Interviewer: A tryptophan sits beside a leucine on one helix of our target, VirS, an HTH-type transcriptional regulator from Acinetobacter.

The target sequence is: MQQSQALLEKLPNSTQLDERLQQAILKGLQKNQYHIANIAKQLNMSTRQLQRHLQEQNTTYQQRMQELRLLLARQYLQDPHLSLKEIALLLCYSEQSAFQRAFKLWTGLTPQQWRKENT

The starting minibinder is: SVEELIEIYEESIKDMSPPKRIEIGILLILALEGEVENLYAEIEEAEEEFEEGKVSEEELEKFKKERKKEAKELEKRIDKLMKELEALQ

Co-folded model of the target and the binder:
Amino acid sequence: MQQSQALLEKLPNSTQLDERLQQAILKGLQKNQYHIANIAKQLNMSTRQLQRHLQEQNTTYQQRMQELRLLLARQYLQDPHLSLKEIALLLCYSEQSAFQRAFKLWTGLTPQQWRKENT
Amino acid sequence: SVEELIEIYEESIKDMSPPKRIEIGILLILALEGEVENLYAEIEEAEEEFEEGKVSEEELEKFKKERKKEAKELEKRIDKLMKELEALQ
Repeated sequence: MQQSQALLEKLPNSTQLDERLQQAILKGLQKNQYHIANIAKQLNMSTRQLQRHLQEQNTTYQQRMQELRLLLARQYLQDPHLSLKEIALLLCYSEQSAFQRAFKLWTGLTPQQWRKENT
Repeated sequence: SVEELIEIYEESIKDMSPPKRIEIGILLILALEGEVENLYAEIEEAEEEFEEGKVSEEELEKFKKERKKEAKELEKRIDKLMKELEALQ
């Protein structure tokens, strides 16, 4: 049925939702509106719907947000014009030391060590 | 419950190496962050009840304030745990 296949192609799948989730978190970080309820609203979903989607992927919102923060942190660390303080602010850490602590805990390296080893 | 998880964590790490304590501590951090997430989900549900006329605005605002306070307290506990785990590295 041509119509049913065309309808399936228009519905978001898990990959499209994951891309939208990533973009919603990026926008939320810029606005300091990154709690799950804020993000779910941006996606036109209830918080429970978003939680269920993430649970089906064996993850949580907090895991996905932290993964994105670290991915962005690594990208920002490649830019020599961005200080660690600026990176912490861009990622919505309350202060530079909080960013450094989280980065080291999750990656095993300080941001400065990462920059040295990856530049 | 959160308190049970914290008790199990504190009891379990007494005999663990620092790398193992960090591993288990990360699992606790994720569980506590999940509870923060659930508190915000409860706020969303209460907002829906308000829009349906099932609760007053005063009841809604009190409920939200209590949940946000609990979330803030958990976030402080998470930060403290992160600091403790960093000290093991």

How do they meet?

Designer: The binder's second helix runs from that pair, Trp106 and Leu105, to the target's polar Thr47 and Arg48. Its third helix lies against the target's Arg101 and Leu105. Every structure and binding outcome here is computed, not measured.

Interviewer: True or false: mutating the binder with Ile29→Met + Glu37→Phe + Glu86→Gln barely changes binding.

Designer: False; predicted binding deteriorates sharply. Glu37 originally rests against the target's Ile36 and Tyr61, Glu86 against Arg101, and Ile29 grazes Leu105. This candidate has no reliable bound structure, so I cannot single out a cause.

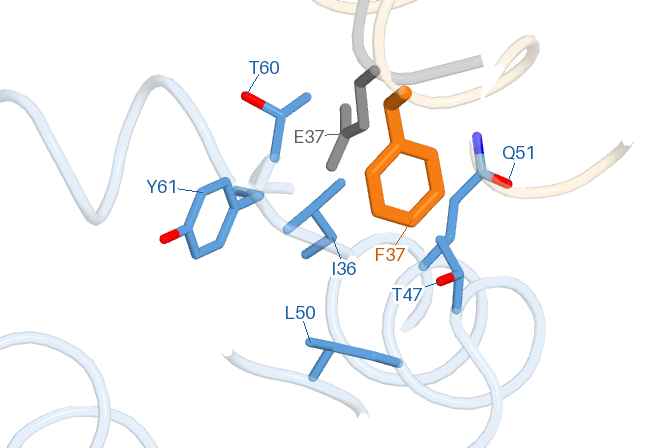
Glu37→Phe near target Ile36 and Tyr61, with the old side chain gray, the new one orange and target residues blue. Throughout, dashed lines are the polar contacts of just the one model drawn; the text counts only contacts that most of the models share.

Interviewer: How would you categorise Ile29→Leu?

Designer: Affinity-neutral, by prediction. Either isomer only brushes the target's Leu105, so the starting design remains the baseline.

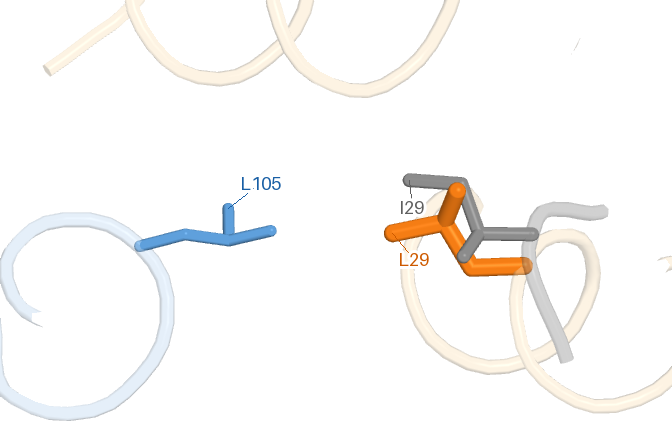
Ile29→Leu beside target Leu105.

Interviewer: Is Tyr40→Asn worth synthesizing for tighter binding?

Designer: No, it is predicted to bind worse. Tyr40 lies against the target's His35. The candidate's placement is uncertain, but a small amide plausibly cannot replace that broad ring.

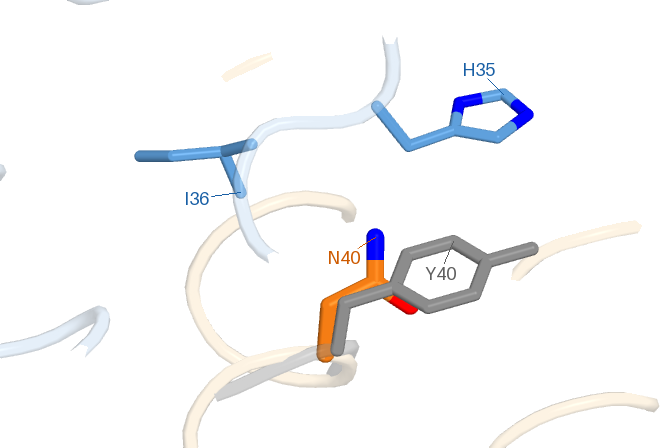
Tyr40→Asn near target His35 and Ile36.

Interviewer: True or false: Glu37→Asp makes little difference.

Designer: False; predicted binding improves, making this the baseline. One carbon shorter, Asp37 keeps contact with the target's Ile36 and trades Tyr61 for a hydrogen bond to Gln62. The shorter reach seems to position the carboxylate better.

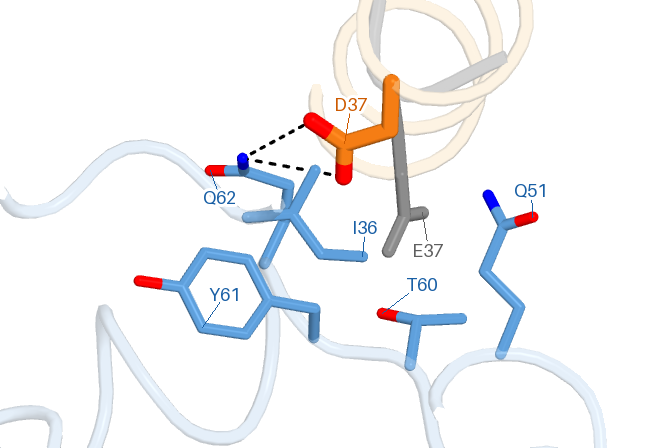
Glu37→Asp among target Ile36, Tyr61 and Gln62.

Interviewer: Which category fits Leu30→Tyr?

Designer: Affinity-enhancing in the prediction, so it carries forward. Leu30 touches the target's Gln62 and Trp106. Tyr30 keeps both, adds Gln63 and hydrogen-bonds to Trp106, while the binder's Met82 also reaches that tryptophan. Some contacts elsewhere lapse, but a ring with a polar tip appears to suit this partly polar surface.

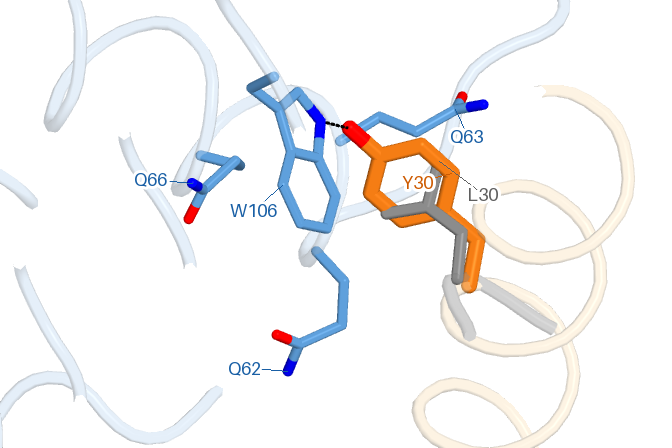
Leu30→Tyr beside target Gln62, Gln63 and Trp106.

Interviewer: Would you make Glu42→Asp + Glu44→Val?

Designer: No, weaker binding is expected. Asp42 gains a salt bridge to the target's Arg48, but valine cannot make Glu44's hydrogen bonds to Thr47, including one to its backbone. That loss probably outweighs the gain, though the mutations come together.

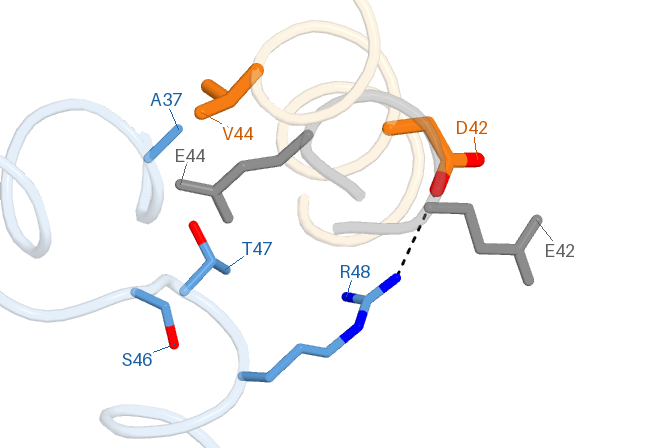
Glu42→Asp + Glu44→Val near target Thr47 and Arg48.

Interviewer: True or false: Tyr40→Trp + Glu75→Lys leaves binding much the same.

Designer: False; modelled binding improves, and both join the baseline. Tyr40 has by now lost steady contact, whereas the larger Trp40 lies against the target's His35. Neither residue at binder position 75 makes a lasting contact. That points to the tryptophan, without excluding an effect of the charge reversal.

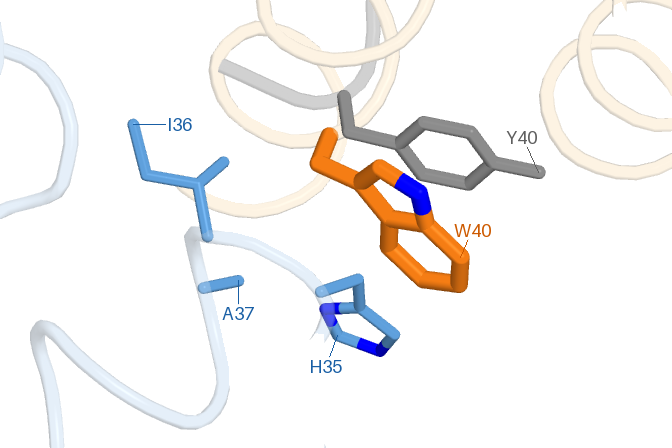
Tyr40→Trp beside target His35 and Ala37.

Interviewer: How do you classify Ile22→Glu + Glu42→Asp + Glu44→Arg?

Designer: Strongly affinity-reducing, as modelled. Arg44 gives up Glu44's hydrogen bonds to the target's Thr47 and merely skims Ala37. Asp42 has no stable partner, Glu22 remains peripheral, and the binder's Tyr30 loses its bond to Trp106. I suspect position 44 most, since arginine donates hydrogen bonds where glutamate accepts them.

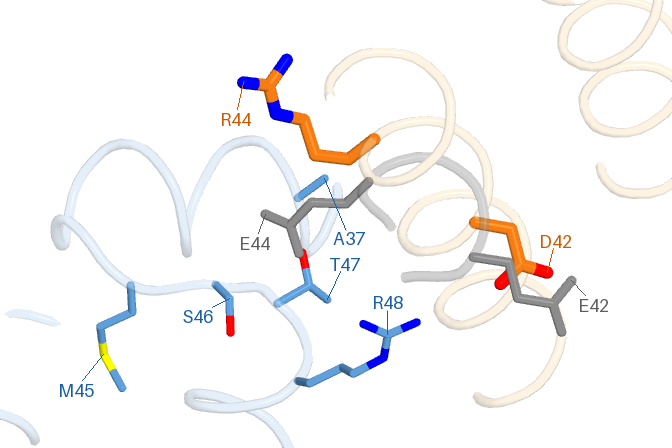
Glu42→Asp + Glu44→Arg near target Ala37, Thr47 and Arg48.

Interviewer: Does Glu33→Gly + Gly34→Glu + Glu86→Asp merit synthesis?

Designer: Likely yes; predicted binding is tighter, and all three carry forward. The contacts don't explain why. Gly33 loses most contact with the target's Gln62, Glu34 only grazes Thr60 and Gln62, and Asp86 stays against Arg101 without the earlier salt bridge.

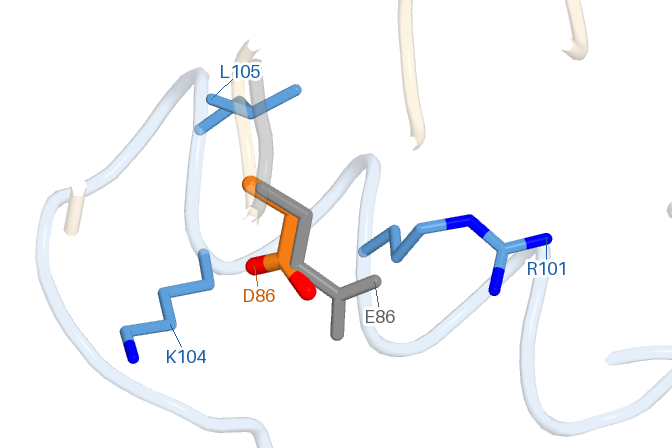
Glu86→Asp near target Arg101, Lys104 and Leu105.

Interviewer: True or false: Tyr30→Gln + Glu44→Ser has little effect.

Designer: False; predicted binding falls steeply. Gln30 loses the ring's close packing and its hydrogen bond to the target's Trp106. Ser44 keeps a bond to Thr47, but not the backbone bond or the packing on Ser46 and Thr47. Polarity alone seems insufficient, though either mutation could dominate.

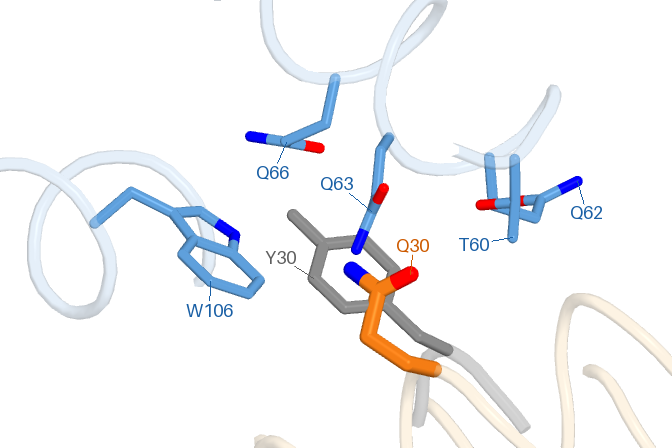
Tyr30→Gln near target Gln62, Gln63 and Trp106.

Interviewer: What category does Met82→Ile fall into?

Designer: Affinity-neutral in the model, so the baseline keeps methionine. Met82 covers the target's Ala102, Leu105 and Trp106, while Ile82 covers Arg101 and Leu105. The binder's Ile26 and Tyr30 gain contacts, perhaps compensating.

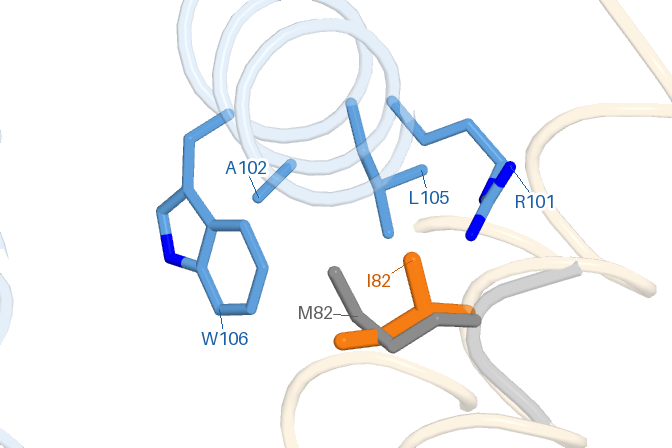
Met82→Ile among target Arg101, Ala102, Leu105 and Trp106.

Interviewer: Is Glu34→Lys worth making?

Designer: No, it is predicted to bind far worse. Both side chains barely reach the target's Thr60 and Gln62, so direct contacts offer no explanation. Longer-range electrostatics may matter, since the target's side of the interface carries several positive charges.

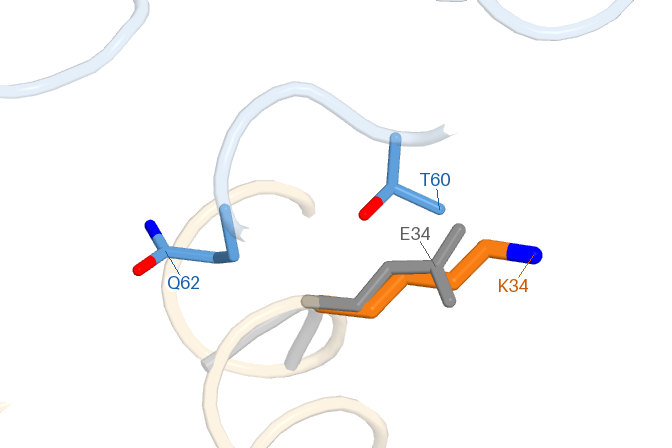
Glu34→Lys near target Thr60 and Gln62.

Interviewer: True or false: Glu44→Lys + Met82→Phe + Asp86→Thr hardly alters binding.

Designer: False; computed binding is much weaker, with no dependable bound structure. The candidate replaces the partners of the target's Thr47, Leu105 and Arg101 at once. Removing two acids and adding a lysine may be unwelcome near a basic surface, but the causes are inseparable.

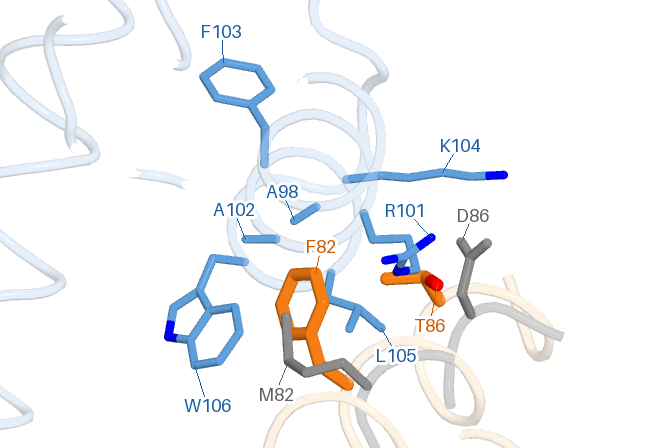
Met82→Phe + Asp86→Thr, overlaid on the earlier design's pose, near target Arg101, Leu105 and Trp106.

Interviewer: Where do you place Met82→Trp + Gln89→Leu?

Designer: Strongly affinity-reducing, by prediction. Leu89 keeps Gln89's contacts with the target's Lys104 and Leu105. Trp82 retains Ala102 and Leu105, but it loses the target's Trp106, as do the binder's Ile26 and Ile29. The bulky ring may be prying that cluster apart, although it isn't tested alone.

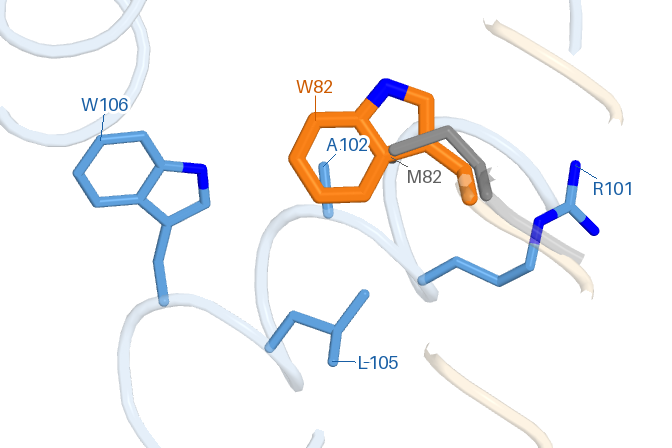
Met82→Trp beside target Ala102, Leu105 and Trp106.

Interviewer: Should I synthesize Tyr30→Phe + Gly33→Met + Met82→Ser?

Designer: No, expect much weaker binding. Without the hydroxyl, Phe30 cannot hydrogen-bond to the target's Trp106, and it rests on Gln66 instead. Ser82 exchanges hydrophobic packing for a bond to Arg101, and Met33 gains contact with Gln62. Those gains apparently cannot offset uncovering Trp106.

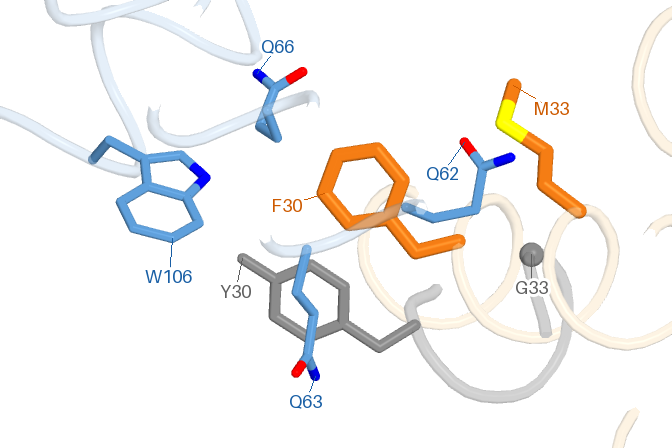
Tyr30→Phe + Gly33→Met near target Gln62, Gln66 and Trp106.

Interviewer: True or false: Gly33→Ile + Ala41→Asn + Glu42→Arg changes binding very little.

Designer: False; predicted binding drops heavily, and no credible pose emerges. In the baseline, Gly33 skims the target's Gln62, Ala41 sits against Thr47 and Arg48, and Glu42 is near Arg48. Larger side chains could crowd the interface, and Arg42 could repel Arg48, but these are inferences.

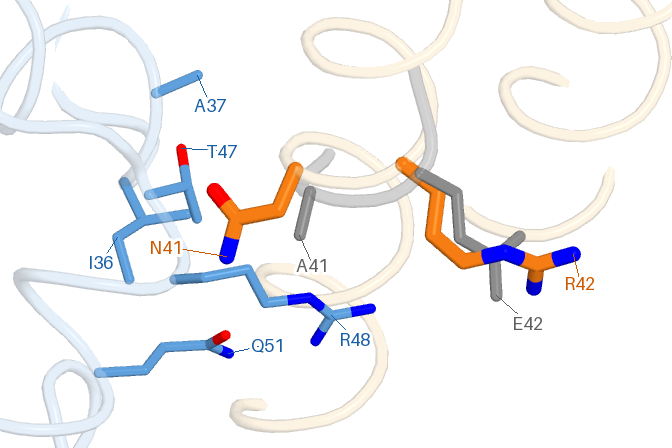
Ala41→Asn + Glu42→Arg, overlaid on the earlier design's pose, near target Thr47 and Arg48.

Interviewer: Which design comes out best overall?

Designer: The one carrying Leu30→Tyr + Glu33→Gly + Gly34→Glu + Glu37→Asp + Tyr40→Trp + Glu75→Lys + Glu86→Asp. It is predicted to bind far better than the start, with a confidently modelled interface.

Its sequence is: SVEELIEIYEESIKDMSPPKRIEIGILLIYALGEEVDNLWAEIEEAEEEFEEGKVSEEELEKFKKERKKEAKELKKRIDKLMKELDALQ

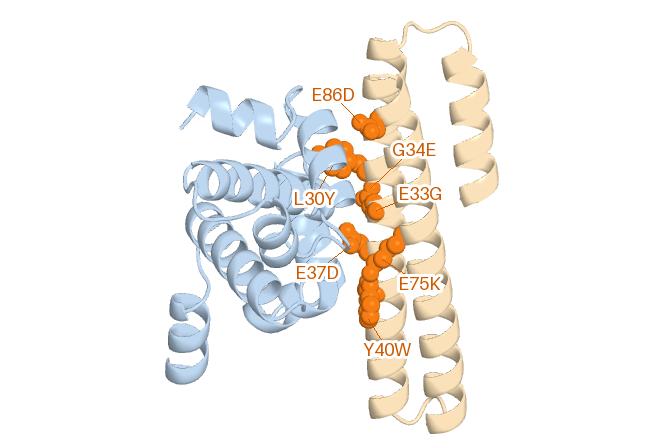
The final complex, with the target pale blue, the binder pale orange and side chains that differ from the start as orange spheres.

Interviewer: So what does this target want from a binder?

Designer: The predictions favor enclosing the target's Leu105 and Trp106 with medium-sized hydrophobic side chains: Ile26, Ile29, Leu85, and methionine or isoleucine at 82. They favor tyrosine at binder position 30, which both packs and hydrogen-bonds, a short aspartate at 37 for the target's Gln62, and a large aromatic at 40 for its His35.

At the polar end, the modelled interface relies on the binder's Glu44 bonding to Thr47, Asn38 to Arg48 and Gln51, and Glu45 pairing with Arg48, with small Ala41 tucked between them.

The clearest things to avoid are lysine at binder position 34 and asparagine at 40, each unfavorable on its own. Replacing Glu44 or Tyr30, or putting an aromatic or serine at 82, also goes with weaker predicted binding, though always alongside other mutations.